# Side-chain swaps at a nanobody interface with a phosphotransferase IIB protein

The nanobody covered a helical surface of the lactose/cellobiose-specific phosphotransferase system IIB protein from an Erysipelotrichaceae bacterium. On this surface, aliphatic side chains and a methionine lay among polar and charged residues.

Target sequence: MNILLICAAGMTTSILVNNMRKFADPSDKISAYPLVFLSEHIQDCDVILVGPQTSHMFKVIEDEAKALGKGVAMMDPTALAKVDGAVMYQQAKDLYESLPKL

Starting nanobody: EVQLVESGGGLVQAGGSLGLSCSASGLISYILITGWYRQAPGKQREFVARIDTGDEIEYADTVKGRFTISRDNAKNTVYLQMNSLKPEDTAVYYCSSRTLRGRDYWGQGTLVTVSS

Here is the predicted structure of the unmutated complex.
């Protein structure tokens, strides 16, 4: 599955992505971008996790993602605070497995 | 889908001040970033300032400390306050917005003339 994180750029984001990759399958792709780049990456992802700094745009992101058949949720705030790659990856996987089969 | 209308342009003496407005209408909930650009006669259009939905602001080096960008979300309007104006600030000023869908929208421009 292809996981897209929409969040502020920074060291915490890079550490979180690296921690998630420890639990990912070789076929999984995990990337993080600021919201302004969503349009360039949304087609290539399966699920989107949205960070708290972008929460004011969540409804608009959700509407666009759902129209394209993508999973979308706010990042688990505890997992984000602890930079917990296992919990964050599992959140993405649960979201992906909840998507309607086409 | 997004319409942008600039206003506030005019003639001003060097050292003076002028405020520009960019009013947005249409699918405005999709706007991610709004900016000001300017084009002087015979020159390429250049970046002036921009503000995103998270209030991150960037200025061109040539205007830092003299120009201030701001946004009023209740009025769907982005402002450019221009202080300490110089003749080289003379240009047509354009408002531009980029949306969530990667589309760019432009206003028709407003002329600013700074006389010496």
């Amino acid at each position: 599955m292809n996981i897209l994180l929409i969040c502020a750029a920074g060291m915490t984001t890079s550490i979180l992505v690296n921690n998630m990759r420890k639990f990912a399958d070789p076929s999984d792709k995990i990337s993080a971008y600021p919201l302004v780049f969503l349009s360039e990456h949304i087609q290539d992802c399966d699920v989107i996790l949205v960070g708290p700094q972008t929460s004011h745009m969540f409804k608009v992101i959700e509407d666009e993602a759902k129209a394209l058949g993508k999973g979308v949720a706010m990042m688990d705030p505890t997992a984000l605070a602890k930079v917990d790659g296992a919990v964050m990856y599992q959140q993405a996987k649960d979201l992906y497995e909840s998507l309607p089969k086409l | 889908e997004v319409q942008l209308v600039e206003s506030g342009g005019g003639l001003v003496q060097a050292g003076g001040s002028l405020g520009l407005s960019c009013s947005a209408s249409g699918l405005i909930s999709y706007i991610l970033i709004t900016g000001w650009y300017r084009q002087a006669p015979g020159k390429q259009r250049e970046f002036v300032a921009r503000i995103d939905t998270g209030d991150e602001i960037e200025y061109a080096d040539t205007v830092k400390g003299r120009f201030t960008i701001s946004r009023d979300n209740a009025k769907n309007t982005v402002y450019l306050q221009m202080n300490s104006l110089k003749p080289e600030d003379t240009a047509v000023y354009y408002c531009s917005s980029r949306t969530l869908r990667g589309r760019d929208y432009w206003g028709q421009g407003t002329l600013v003339t700074v006389s010496s």

All structures and binding effects described here were computed, and would need to be confirmed by experiment. Residues were numbered sequentially along each chain, not by an antibody scheme. Each mutant was made from the running best and compared with it.

## 1. Thr53 to His

Binder Thr53, in CDR2, lay against target Met57 and hydrogen-bonded to target His56, partly through backbone. Per the model, binding moved upward after the swap to His, and this mutant became the running best. His53 kept those interactions and reached target Leu35, which binder Leu100 released. The imidazole probably filled more space while preserving the hydrogen bonding.

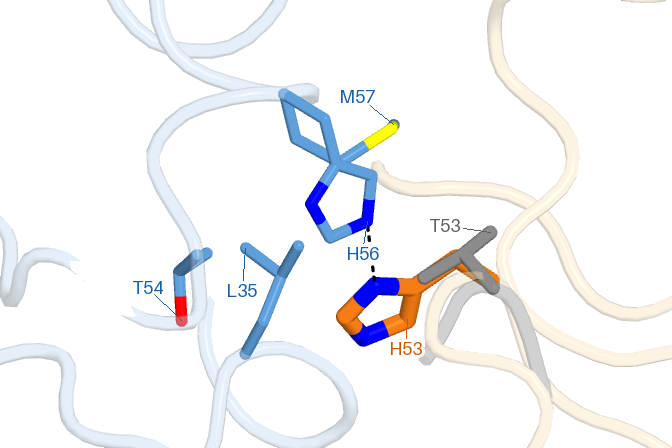
Thr53 to His near target Leu35, His56 and Met57, with the old side chain gray, the new one orange and target residues blue. Each close-up shows one of several predicted models, with close polar atoms joined by dashes; the description keeps to bonds found in a majority of the models.

## 2. Tyr30 to Leu

In CDR1, binder Tyr30 rested on target Val60. When Leu was introduced, predicted binding stayed about the same, and the running best was retained. Leu30 met target Glu64 instead, while binder Leu100 lost Val60, suggesting a roughly even exchange of contacts.

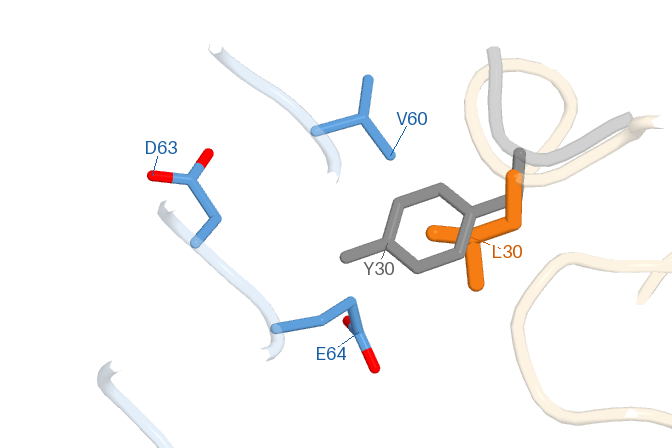
Tyr30 to Leu beside target Val60, Asp63 and Glu64.

## 3. Gly102 to Arg

Binder Gly102, in CDR3, only grazed target Ser39. Under the swap to Arg, computed affinity went down sharply. Arg102 contacted Ser39 and formed a salt bridge with target Glu40, and binder Tyr30 gained a hydrogen bond to target Glu64. However, binder Leu100 traded target Val60 and Ile61 for Leu35, a disturbance that may have outweighed the polar gains.

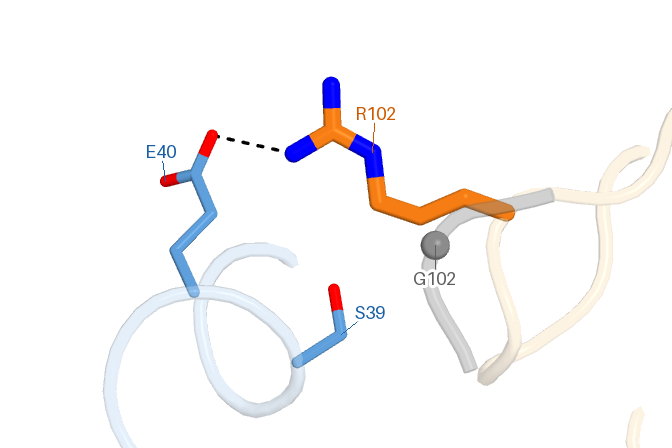
Gly102 to Arg with target Ser39 and Glu40.

## 4. Tyr30 to Val and Leu100 to Val

Valine replaced both binder Tyr30, which touched target Val60, and CDR3 Leu100, which sat among target Leu38, Val60, Ile61 and Glu64. Modelled affinity decreased relative to the running best. Val30 still touched Val60, and binder Arg98 gained a salt bridge to target Glu40, but Val100 reached neither Leu38 nor Ile61. The shorter side chain at 100 was a plausible cause, although it was not tested alone.

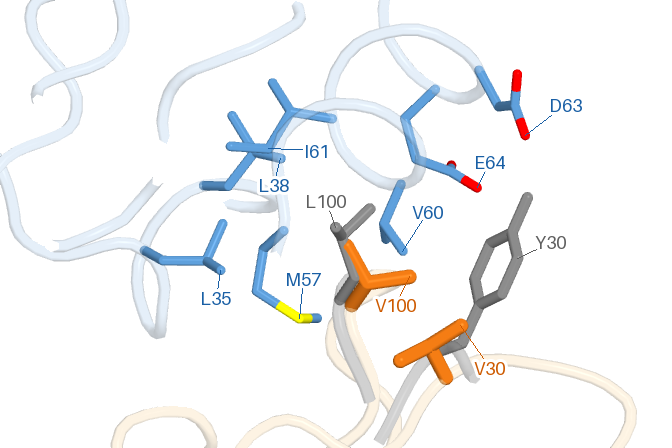
Tyr30 to Val and Leu100 to Val among target Leu38, Val60, Ile61 and Glu64.

## 5. Tyr30 to Gln and Ile31 to Phe

Binder Tyr30, on target Val60, became Gln, while its neighbour Ile31, which brushed target Met57, became Phe. The model put binding far below that of the running best. The mutant could not be placed reliably on the target, so no contacts were available to explain the loss.

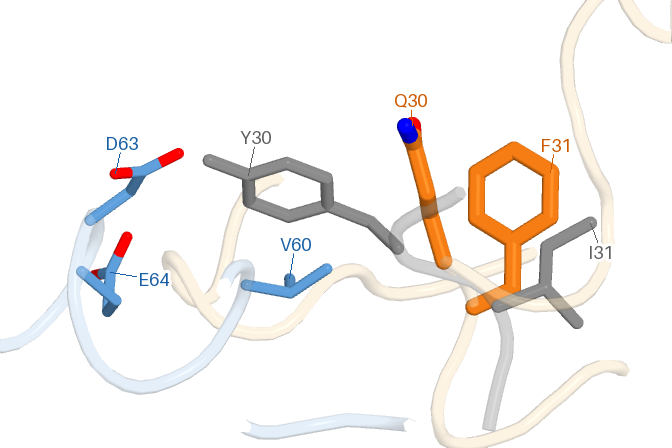
Tyr30 to Gln and Ile31 to Phe near target Val60, Asp63 and Glu64.

## 6. Arg101 to Asn

In CDR3, binder Arg101 lay against target Glu64 and formed a salt bridge with it. Introducing Asn gave looser predicted binding. Asn101 made only glancing contact with target Ser39 and Glu64; a short, neutral amide presumably could not replace the ion pair.

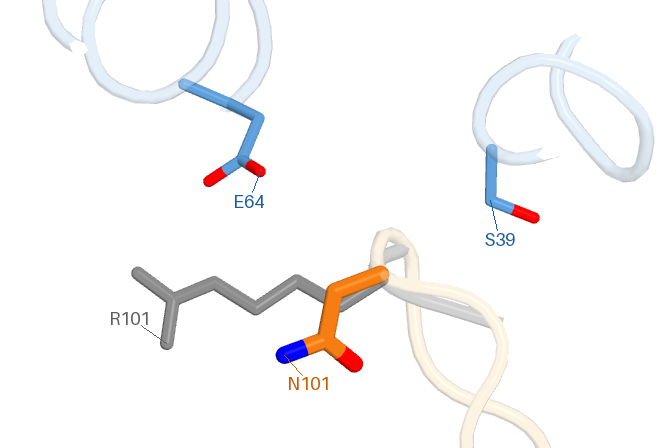
Arg101 to Asn with target Ser39 and Glu64.

## 7. Gly54 to Trp

Binder Gly54, in CDR2, lightly touched target His56. With Trp in its place, expected affinity fell steeply. The new residue leaned on His56 and hydrogen-bonded to the backbone of target Gln53. These added contacts did not explain the loss, but the loop may have needed glycine's small size or conformational freedom.

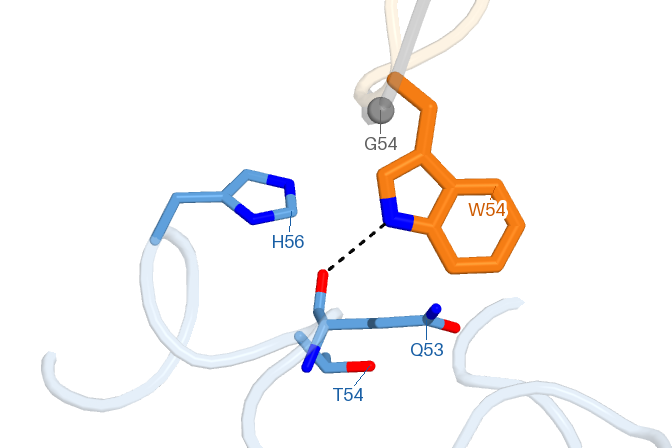
Gly54 to Trp beside target Gln53, Thr54 and His56.

## 8. Leu32 to Val and Leu100 to Phe

Binder Leu32, which covered target Leu35 and Val36 from CDR1, became Val, and binder Leu100, against target Leu38, Val60, Ile61 and Glu64, became Phe. Computed affinity decreased greatly relative to the running best. No dependable pose emerged. Both swaps preserved hydrophobicity, which suggested that shape mattered at one or both positions.

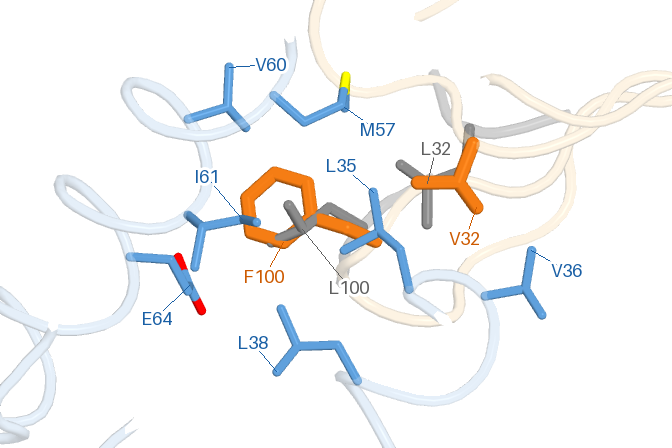
Leu32 to Val and Leu100 to Phe among target Leu35, Val36, Leu38 and Ile61.

## 9. Ile33 to Val and Arg98 to Tyr

Neither binder Ile33 in CDR1 nor Arg98 in CDR3 had a persistent target contact. After their swaps to Val and Tyr, modelled binding moved upward, and both were carried forward. Tyr98 hydrogen-bonded to target Ser39 and the backbone of target Val36, a residue that Val33 just skimmed. The new hydrogen bonds offered a likely explanation, though the effects of the two swaps were not separated.

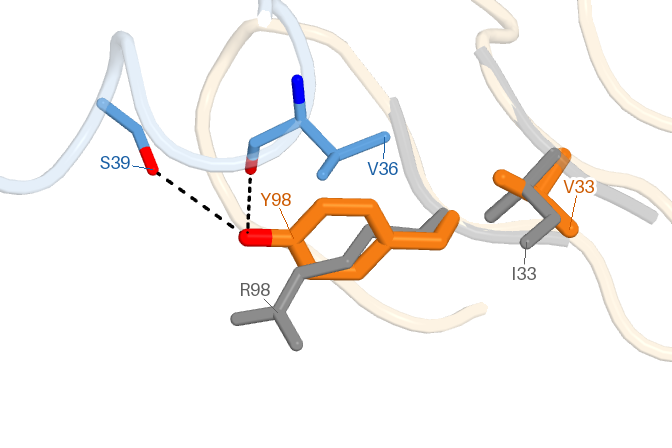
Ile33 to Val and Arg98 to Tyr with target Val36 and Ser39.

## 10. Arg101 to Tyr and Gly102 to Ser

Binder Arg101 was paired with target Glu64, and binder Gly102 grazed target Ser39. When Tyr and Ser were introduced, the prediction was much looser binding. No reliable pose was found. Removing the charge, replacing the glycine, or both could have been responsible.

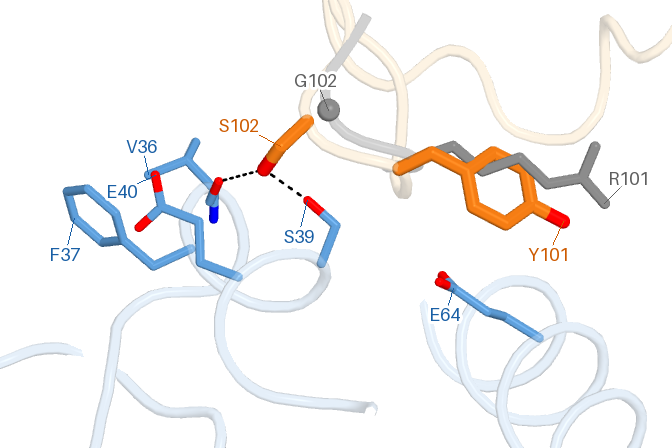
Arg101 to Tyr and Gly102 to Ser near target Ser39, Glu40 and Glu64.

## 11. Gly102 to Asn

Binder Gly102, in marginal contact with target Ser39, was next changed alone. Under the swap to Asn, predicted affinity dropped sharply. Asn102 pressed against Ser39, but binder Tyr98 lost its bond to the target Val36 backbone and binder Leu100 lost target Ile61. As with Arg, a side chain here appeared to unsettle other CDR3 contacts.

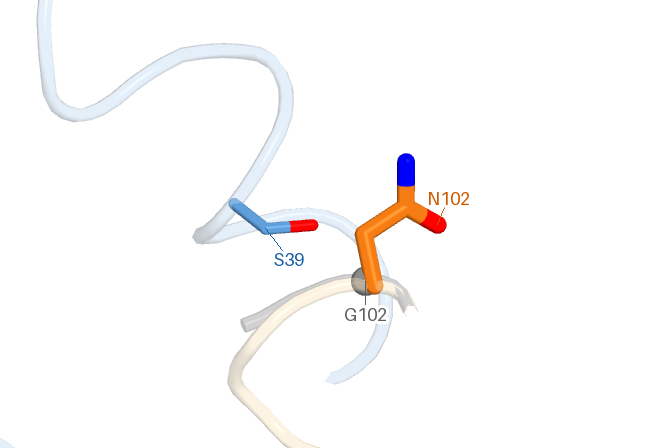
Gly102 to Asn beside target Ser39.

## 12. Ser29 to Arg and Tyr30 to Leu

In CDR1, binder Ser29, which brushed target Met57 and Val60, became Arg, and binder Tyr30, resting on Val60, became Leu. Computed affinity increased, making this mutant the running best. Arg29 lay across Val60 and formed a salt bridge with target Asp63, while Leu30 met target Glu64. Binder Leu100 lost Val60, and binder Arg101 kept only its salt bridge to Glu64. Because Leu30 alone had made little difference in an earlier background, Arg29 was the likelier source of the gain.

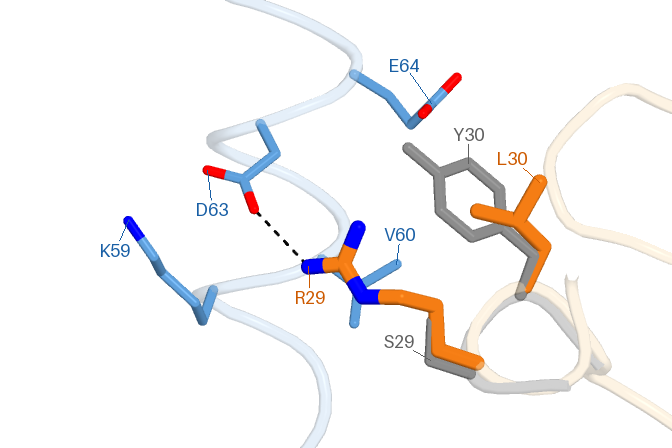
Ser29 to Arg and Tyr30 to Leu with target Val60, Asp63 and Glu64.

## 13. Arg29 to Tyr and His53 to Met

Binder Arg29 engaged target Val60 and Asp63, while binder His53 contacted target Leu35, His56 and Met57. Per the model, binding moved far downward after their swaps to Tyr and Met. The resulting pose was uncertain, but the swaps removed a charge and a hydrogen-bonding ring, either of which may have mattered.

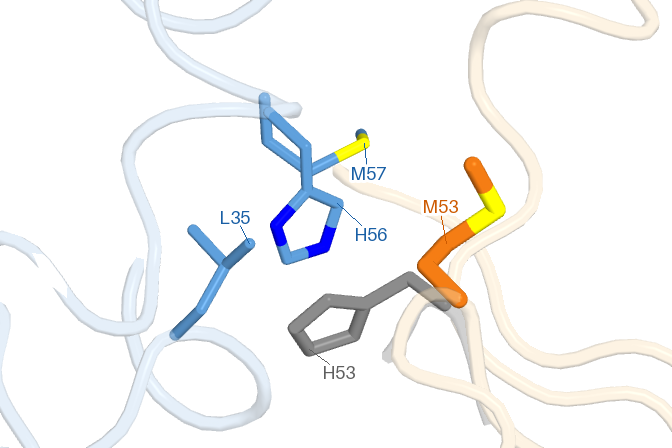
His53 to Met, laid onto the earlier design's pose, with target Leu35, His56 and Met57.

## 14. Leu30 to Tyr and Arg101 to Tyr

Binder Leu30 and Arg101 both met target Glu64, the latter through a salt bridge. Introducing Tyr at both positions gave far looser predicted binding. The complex could not be modelled with confidence. The result fitted the earlier losses on replacing Arg101, although a contribution from Tyr30 could not be excluded.

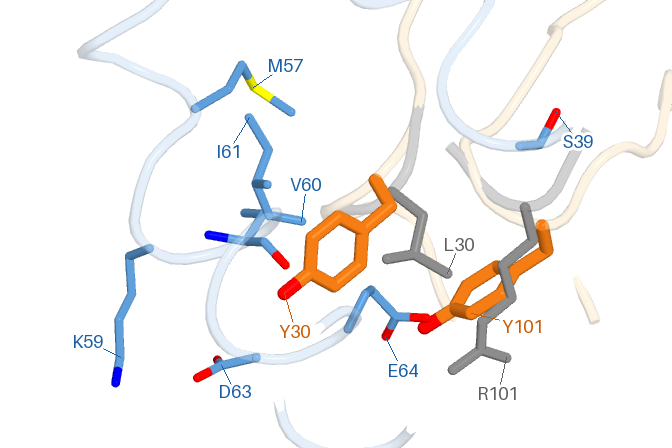
Leu30 to Tyr and Arg101 to Tyr, laid onto the earlier design's pose, near target Ser39, Val60 and Glu64.

## 15. His53 to Leu

Binder His53 sat against target Leu35 and Met57 and hydrogen-bonded to target His56. Under the swap to Leu, modelled affinity went down greatly. No trustworthy pose remained. Since Thr and His had both bonded to His56, hydrophobic bulk alone was probably insufficient here.

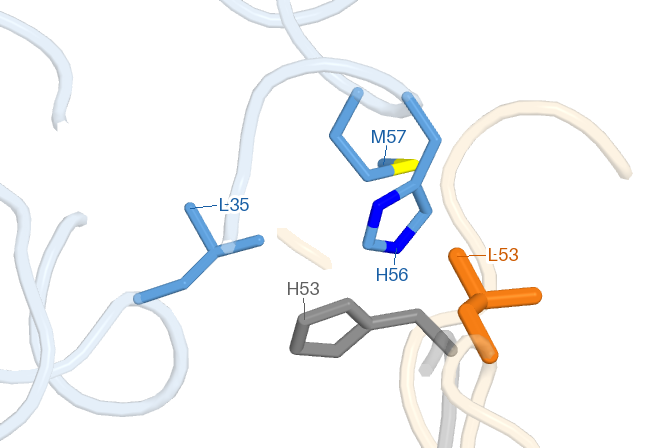
His53 to Leu with target Leu35, His56 and Met57.

## 16. Arg29 to Leu and Gly54 to Pro

Binder Arg29, which contacted target Val60 and Asp63, became Leu, and binder Gly54, at the edge of target His56, became Pro. Expected affinity decreased greatly relative to the running best. The mutant's placement was unresolved. Leucine cannot form a salt bridge and proline restricts the backbone, so either swap could have contributed.

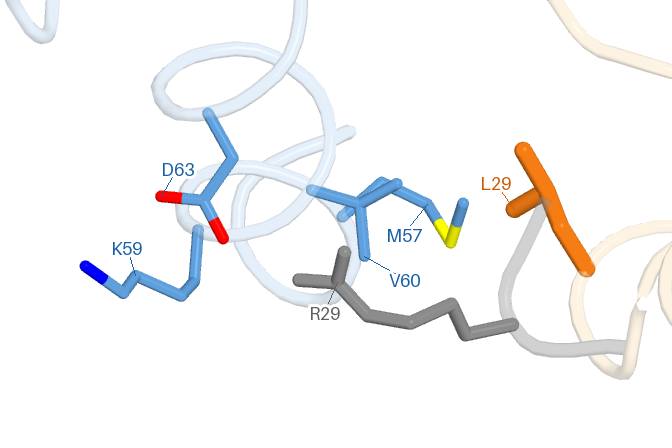
Arg29 to Leu, laid onto the earlier design's pose, near target Val60 and Asp63.

## 17. Arg29 to Tyr and Gly54 to Thr

Tyr replaced binder Arg29, the partner of target Val60 and Asp63, and Thr replaced binder Gly54, which skimmed target His56. In the model, binding moved steeply downward. Tyr29 kept Val60 but lacked the salt bridge, and binder Thr54 only brushed target Gln53 and His56. Binder His53 lost target Met57, although binder Arg101 regained close contact with target Glu64. The missing charge and a disturbed CDR2 were both plausible causes.

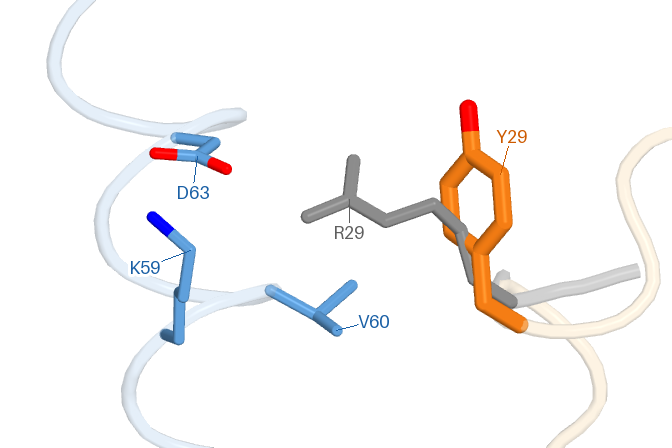
Arg29 to Tyr beside target Lys59, Val60 and Asp63.

## The best design and the preferences of the target

Mutant 12 was the best overall, carrying Ser29 to Arg, Tyr30 to Leu, Ile33 to Val, Thr53 to His and Arg98 to Tyr. Its predicted binding was far better than that of the starting nanobody, and its interface was modelled with moderate confidence.

Final nanobody: EVQLVESGGGLVQAGGSLGLSCSASGLIRLILVTGWYRQAPGKQREFVARIDHGDEIEYADTVKGRFTISRDNAKNTVYLQMNSLKPEDTAVYYCSSYTLRGRDYWGQGTLVTVSS

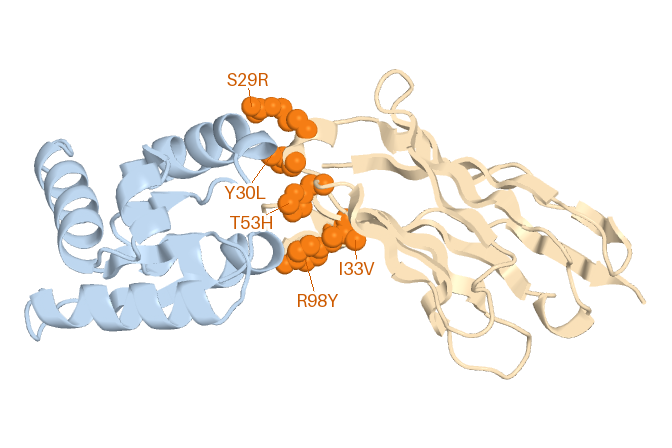
The whole final complex, with the target pale blue, the binder pale orange and side chains that differ from the start as orange spheres.

The predictions favored hydrophobic contacts supported by specific polar partners. Binder Leu32 covered target Leu35 and Val36, while binder Leu100 reached target Leu38 and Ile61. Long, positively charged arginines at binder positions 29 and 101 paired with target Asp63 and Glu64, respectively. Hydrogen-bonding rings suited binder positions 53 and 98, with His facing target His56 and Tyr facing target Ser39 and the Val36 backbone. Binder position 30 was more permissive, accepting Tyr or Leu.

The predictions disfavored mutants that removed either arginine, made binder position 53 purely hydrophobic or resized binder Leu100, although much of this evidence came from paired swaps. They also favored keeping binder Gly54 and Gly102: every mutant that replaced either was predicted to bind far more weakly, even when the new side chain gained contacts of its own.